The target was a VOC family protein.

Target sequence: MAHQVVHFEIPAEDVQRAVQFYSRLFGWEMEEAPGYPDYYMFDSSGGQELQGGAVQKRQPGMESPVNYISVESVSQMVGRIRELGGEILMDKSPVPGMGWIAIFHDTEGNTFGLWEDDQSAA

Starting nanobody (VHH), numbered sequentially along the chain: QVQLQESGGGSVQAGGSLKLSCAASGRTFIIFKMGWFRQAPGQDREFVATIRLSGSTKYADSVKGRFTISRDNAKNTGYLQMNSLKPEDTAVYYCAALVFFPGPFGGLRLYWGQGTQVTVSS

A model of the two together, with the target as the first chain:
Amino acid sequence: MAHQVVHFEIPAEDVQRAVQFYSRLFGWEMEEAPGYPDYYMFDSSGGQELQGGAVQKRQPGMESPVNYISVESVSQMVGRIRELGGEILMDKSPVPGMGWIAIFHDTEGNTFGLWEDDQSAA
Amino acid sequence: QVQLQESGGGSVQAGGSLKLSCAASGRTFIIFKMGWFRQAPGQDREFVATIRLSGSTKYADSVKGRFTISRDNAKNTGYLQMNSLKPEDTAVYYCAALVFFPGPFGGLRLYWGQGTQVTVSS
């Protein structure tokens, strides 16, 4: 299985400023999520593919952009990450009806997310 | 959980019209972007059209002026109106959507329908 980035999150101190920056730099079309003030979804594909991410207010422990990597098993990958010297920040957790996530630091201190599709996650 | 169901496919003579529908079902979600892609036997899947929550659209050059993508956000349904159909439009048409899920560690997730056959005869 190829482990691909499926979503990425961009933290910002000033969300409006970040939205303006990326819209001008890359031409990303930004849309505020209905019902979630100051949380913007963006289309990074130029319209022909289904790729994107989000810009939101910076949260403690989430200082830099976070890529979510698709995996077949979050449980297996969490074990593998520990063996390779990574640190688990948030162990396997459900996104109900959708799948499983985990958050980790690699050996360099970079933050990443894992995603496993599983319609039965609860 | 989100499921996409295509309908409206079938057979038609060249010059005819068909309207495809893509209904999203499951828990209430925000569909950020919907798209139609098609695949003829022995070919790679190709982009046809996309539409964002804002209504912004993109089309493949091969269908521009003949196909119209639209969406009804209240029904979580997308549509592809196909006019002036040609034999080269024959393919399985797939609906896809980037769906926004709120909450901690939410974001965009990609879903695909099962496909609907469109056959255009000379």
């Amino acid at each position: 299985m190829a482990h691909q980035v499926v979503h990425f999150e961009i933290p910002a101190e000033d969300v409006q400023r970040a939205v303006q920056f990326y819209s001008r730099l890359f031409g990303w079309e930004m849309e505020e999520a209905p019902g979630y003030p100051d949380y913007y979804m963006f289309d990074s594909s130029g319209g022909q593919e289904l790729q994107g991410g989000a810009v939101q207010k910076r949260q403690p422990g989430m200082e830099s952009p976070v890529n979510y990597i698709s995996v077949e098993s979050v449980s297996q990958m969490v074990g593998r990450i520990r063996e390779l010297g990574g640190e688990i920040l948030m162990d396997k957790s459900p996104v109900p009806g959708m799948g499983w996530i985990a958050i980790f630091h690699d050996t360099e201190g970079n933050t990443f997310g894992l995603w496993e599709d599983d319609q039965s996650a609860a | 959980q989100v499921q996409l169901q295509e309908s409206g496919g079938g057979s038609v003579q060249a010059g005819g019209s068909l309207k495809l529908s893509c209904a999203a079902s499951g828990r209430t979600f925000i569909i950020f972007k919907m798209g139609w892609f098609r695949q003829a036997p022995g070919q790679d899947r190709e982009f046809v059209a996309t539409i964002r929550l804002s209504g912004s659209t993109k089309y493949a050059d091969s269908v521009k002026g003949r196909f119209t993508i639209s969406r009804d956000n209240a029904k979580n349904t997308g549509y592809l109106q196909m006019n002036s159909l040609k034999p080269e439009d024959t393919a399985v048409y797939y609906c896809a959507a980037l769906v926004f899920f709120p909450g901690p560690f939410g974001g965009l997730r990609l879903y695909w329908g099962q496909g609907t056959q469109v056959t255009v005869s000379s």

None of these binders was made or tested, and all structures and binding effects are predictions.

Round 1 introduced G103V in the binder's CDR3, where Gly103 had no consistent contact with the target. With the starting design as the baseline, the mutation raised predicted affinity. Val103 only grazed the target's Val95, while the binder's Gln1 gained a backbone-to-backbone hydrogen bond with target Gly97. A small hydrophobic side chain may have suited this spot, though so light a contact explained little. G103V was carried forward.

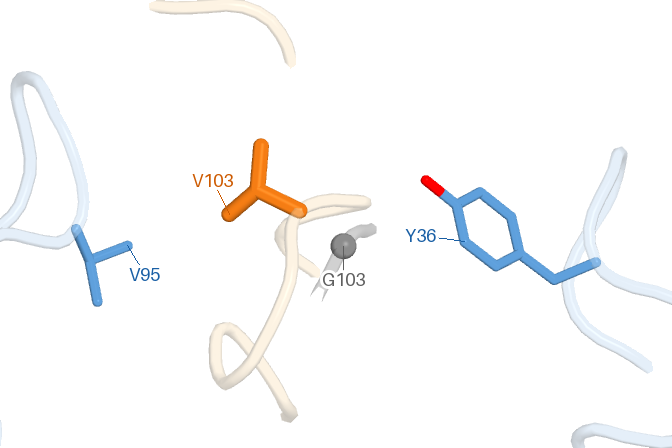
G103V is shown near target Tyr36 and Val95, with the old side chain gray, the new one orange and target residues blue. Throughout, dashed lines are the polar contacts of just the one model drawn; a bond that most other predictions lack is treated as absent in the text.

Round 2 tried G106P at a CDR3 glycine that lightly touched target Val95. The predicted affinity showed a large decline from the baseline. Pro106 lay against target Tyr36 and Tyr39 and made a backbone hydrogen bond to the latter, while binder Phe32 lost contact with target Asp43. The added contacts did not account for the decline; proline may have forced an unfavorable shape on the loop. Gly106 was retained.

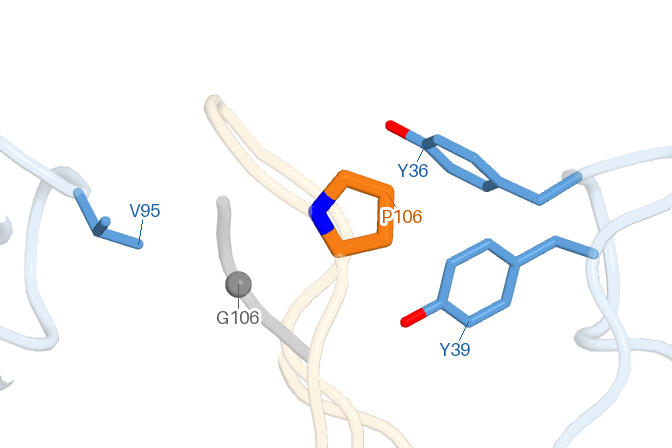
G106P is shown with target Tyr36, Tyr39 and Val95.

Round 3 made F32K in CDR1, where Phe32 rested against target Glu31, Met41, Phe42 and Asp43. With lysine in place, predicted binding was far weaker than for the baseline. No reliable bound structure emerged. Despite the acidic neighbors, a flexible, charged side chain probably could not replace a ring covering methionine and phenylalanine. Phe32 stayed.

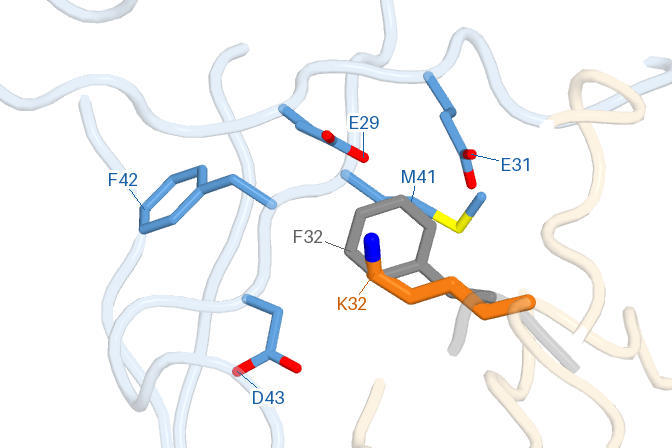
F32K is shown with target Glu31, Met41, Phe42 and Asp43.

Round 4 tested F105P, replacing a CDR3 ring that sat on target Met90 and Ile101. Applied to this binder, the mutation was predicted to be highly detrimental, and the complex could not be modelled with confidence. Proline both removed much of the hydrophobic surface and restricted the backbone, so either effect could have been responsible. The mutation was dropped.

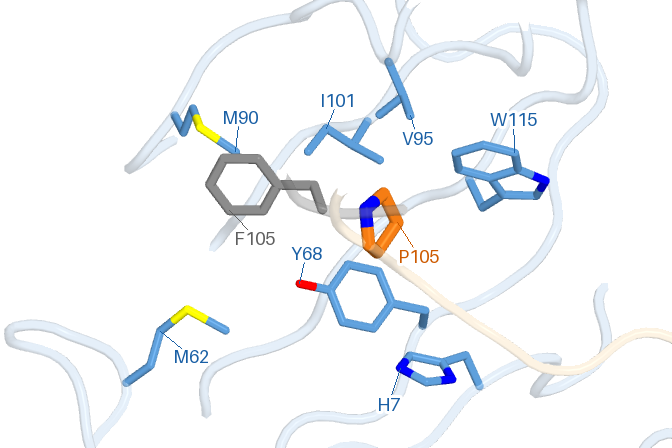
F105P is shown among target residues including Met62, Met90 and Ile101.

Round 5 brought L110S to CDR3, where Leu110 leaned on target Leu50. The prediction was that this was probably a better binder. Ser110 still touched Leu50 and added a hydrogen bond to its backbone. Elsewhere, binder Lys58 gained a salt bridge with target Glu29, although other contacts were lost, including binder Phe47 against target Gln48. The small hydroxyl side chain may have satisfied a backbone polar group that leucine could not. L110S joined G103V in the baseline.

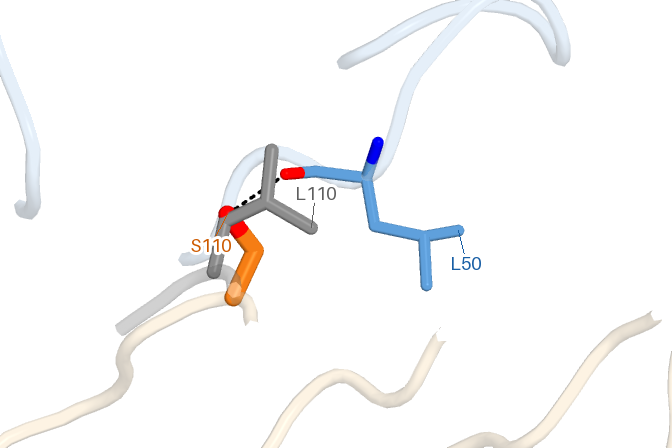
L110S is shown beside target Leu50.

Round 6 examined G107L at a CDR3 glycine that brushed target His7, Glu9 and Tyr39. Relative to the baseline, the mutation lowered predicted affinity. Leu107 packed against target His7, Tyr68 and Trp115, with a backbone hydrogen bond to Tyr39. However, binder Pro102 lost its backbone hydrogen bond to target Tyr36, and binder Phe105 left target Ile101. Accommodating a side chain may have shifted the surrounding loop. Gly107 was kept.

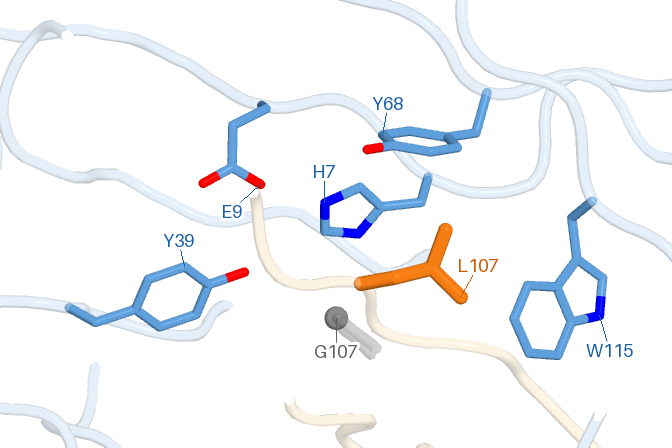
G107L is shown with target His7, Glu9, Tyr39, Tyr68 and Trp115.

Round 7 placed A96W at the base of CDR3, where Ala96 sat against target Leu50. Computed affinity declined sharply from the baseline, and no trustworthy binding arrangement was found. The alanine methyl group probably occupied a space too tight for an indole ring. Ala96 remained.

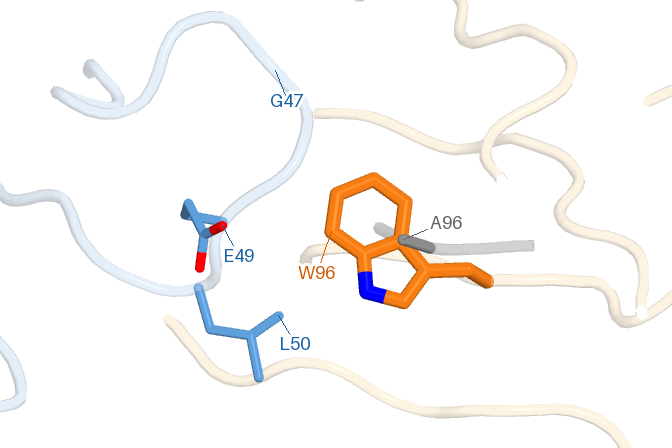
A96W is shown with target Gly47, Glu49 and Leu50.

Round 8 changed the next binder residue with A97P; Ala97 had only marginal contact with target Leu50. With proline there, modelled binding was weaker than for the baseline. The Leu50 contact stayed marginal, and new contacts appeared elsewhere, including binder Phe101 against target Val95, so the contacts did not explain the loss. Proline lacks a backbone amide hydrogen and may have disturbed the strand leading into CDR3. The mutation was discarded.

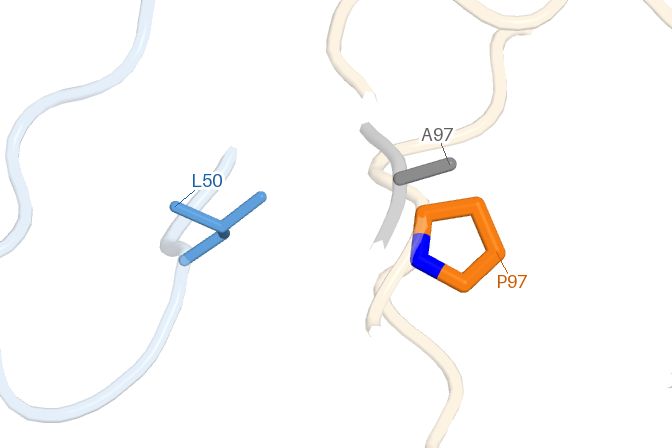
A97P is shown beside target Leu50.

Round 9 tried R109K in CDR3, where Arg109 lay against target Val6 and Trp115. The mutation was predicted to be very detrimental to binding, and it left the binder's placement uncertain. Because lysine preserved the positive charge, charge alone was apparently insufficient. Arginine's longer reach and flat guanidinium group may have suited the tryptophan surface. Arg109 was retained.

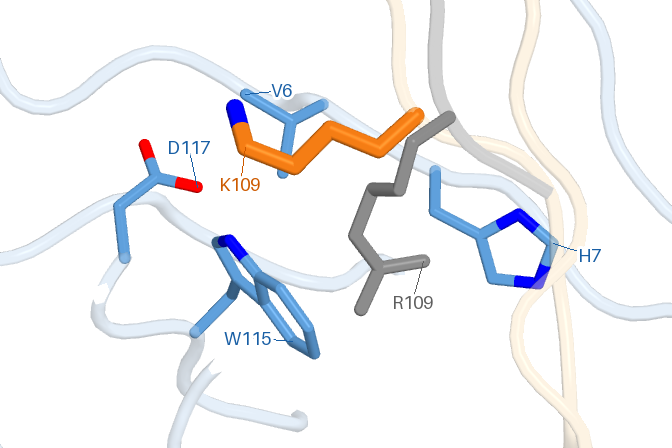
R109K is shown with target Val6, His7, Trp115 and Asp117.

Round 10 made G107N at the binder glycine that skimmed target His7, Glu9 and Tyr39. By prediction, this was probably a much worse binder. Asn107 contacted target His7 and Trp115, but binder Ser110 lost its hydrogen bond to the backbone of target Leu50. As with leucine, local gains came with a loss nearby, suggesting that the loop depended on glycine's small size or flexibility. The baseline was unchanged.

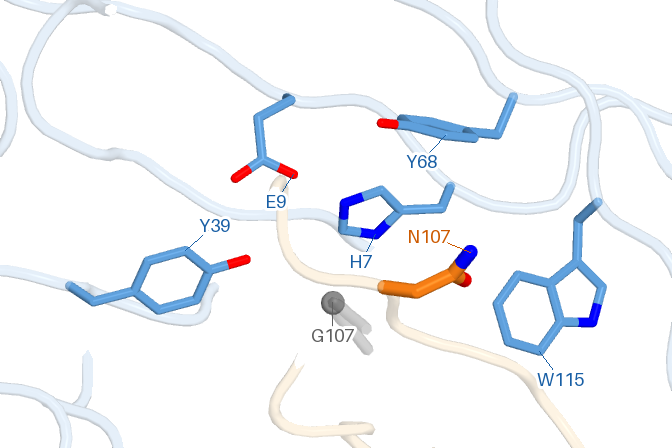
G107N is shown with target His7, Glu9, Tyr39, Tyr68 and Trp115.

Round 11 introduced S54D in CDR2, where Ser54 hydrogen-bonded to target Glu31 through both backbone and side chain. Against the baseline, the mutation raised predicted affinity. Asp54 kept the backbone bond and packed against Glu31, although this brought like charges together. Binder Leu53 gained packing against Glu31 while binder Arg52 lost it, and binder Gln1 and Phe29 picked up target Met98. The local chemistry did not readily explain the gain; Arg52 may have tempered the repulsion while contacts elsewhere supplied the benefit. S54D was carried forward.

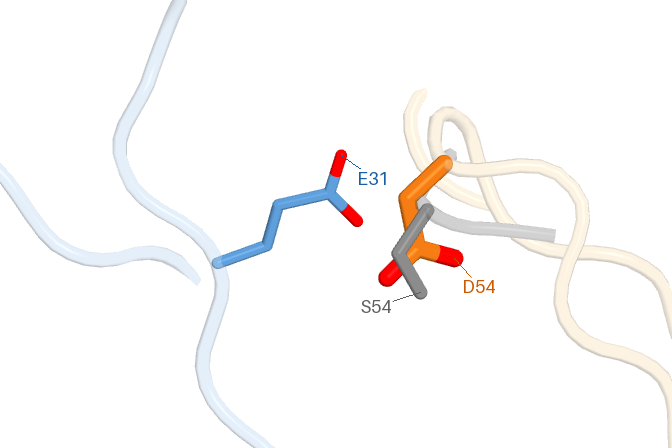
S54D is shown beside target Glu31.

Round 12 tested R109E at the binder arginine that rested on target Val6 and Trp115. Predicted affinity fell far below the baseline, with no dependable model of the complex. Glutamate might have been repelled by target Asp117, but lysine had also fared badly, so the loss of arginine's shape and packing was the likelier shared cause. Arg109 stayed.

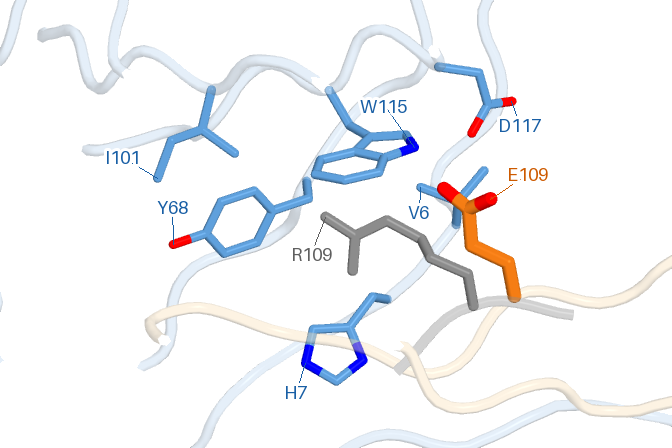
R109E is shown among target residues including Val6, Trp115 and Asp117.

Round 13 applied G107S to the binder glycine in faint contact with target His7, Glu9 and Tyr39. With serine in place, binding was expected to be far weaker than for the baseline. Ser107 hydrogen-bonded to Tyr39, and the backbone of binder Gly106 bonded to Glu9, neither of which explained the decline. Since even a small side chain was poorly tolerated, the loop may have needed backbone angles most accessible to glycine. The mutation was not kept.

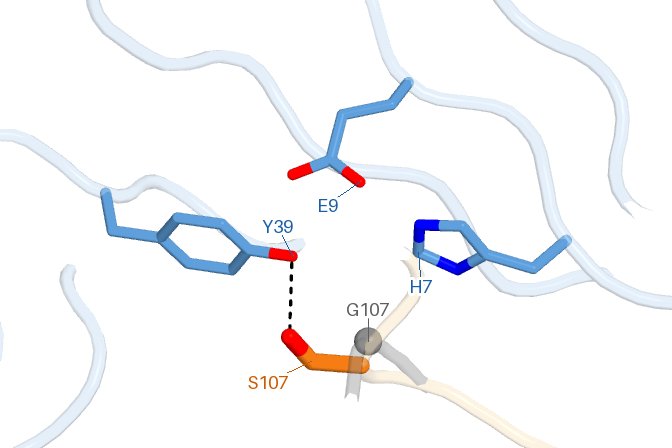
G107S is shown with target His7, Glu9 and Tyr39.

Round 14 put G107R at the same glycine, beside target His7, Glu9 and Tyr39. The mutation was predicted to be strongly detrimental. Arg107 packed against Tyr39, and binder Arg109 gained a salt bridge with target Asp117, but binder Gln1 and Phe29 lost target Met98, and binder Phe101 lost target Val95. Hydrophobic, polar and charged replacements had now all done worse, again suggesting a requirement of loop shape. Gly107 remained.

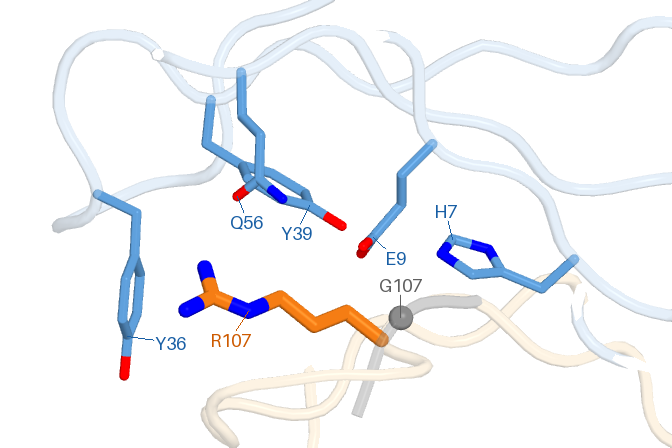
G107R is shown with target His7, Glu9, Tyr36, Tyr39 and Gln56.

Round 15 made V103G, restoring the binder's original glycine where Val103 now packed against target Val95. The prediction pointed to a probably neutral change. Gly103 gave up Val95 and merely grazed target Tyr36. Valine's earlier advantage may have depended on the surrounding sequence, becoming dispensable once L110S and S54D were present. The baseline kept Val103.

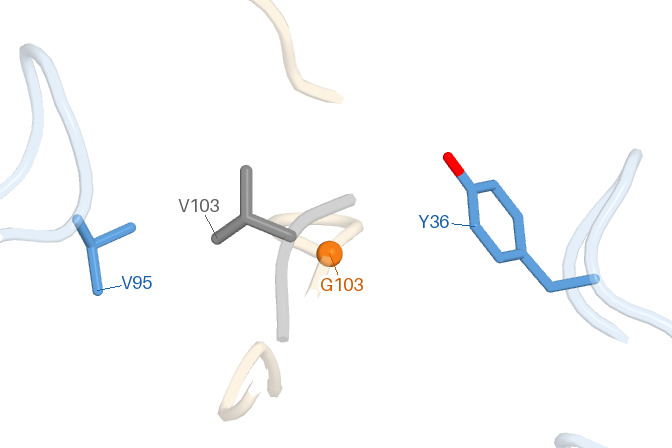
V103G is shown with target Tyr36 and Val95.

The best design overall carried G103V, L110S and S54D. It was predicted to bind far better than the starting nanobody, and its interface was modelled with confidence.

Final sequence: QVQLQESGGGSVQAGGSLKLSCAASGRTFIIFKMGWFRQAPGQDREFVATIRLDGSTKYADSVKGRFTISRDNAKNTGYLQMNSLKPEDTAVYYCAALVFFPVPFGGLRSYWGQGTQVTVSS

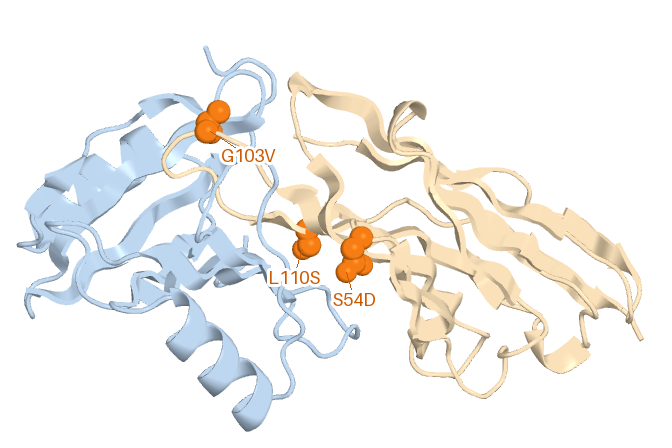
The whole final complex is shown with the target pale blue, the binder pale orange and the side chains that differ from the start as orange spheres.

For this target, the predictions favored a largely hydrophobic interface with polar support. The binder needed an aromatic ring such as Phe32 over target Met41 and Phe42, a large hydrophobic residue such as Phe105 against target Met90 and Ile101, and Arg109 against target Val6 and Trp115, where even lysine was no substitute. Binder Leu98, Phe100, Phe101 and Leu108 extended the packing, while binder Lys33, Arg52 and Lys58 formed salt bridges with the target's acidic Asp43, Glu31 and Glu29, although none of those positions was varied.

Around target Leu50, the predictions favored small binder residues: Ala96 for close packing and Ser110 for a hydrogen bond to the target backbone. They preferred aspartate to serine at binder position 54 despite the neighboring negative charge, and accepted either valine or glycine at 103 in the final design. They disfavored proline at binder positions 97, 105 and 106, lysine at 32, a bulky ring at 96, and every replacement tried for Gly107, even those that added contacts.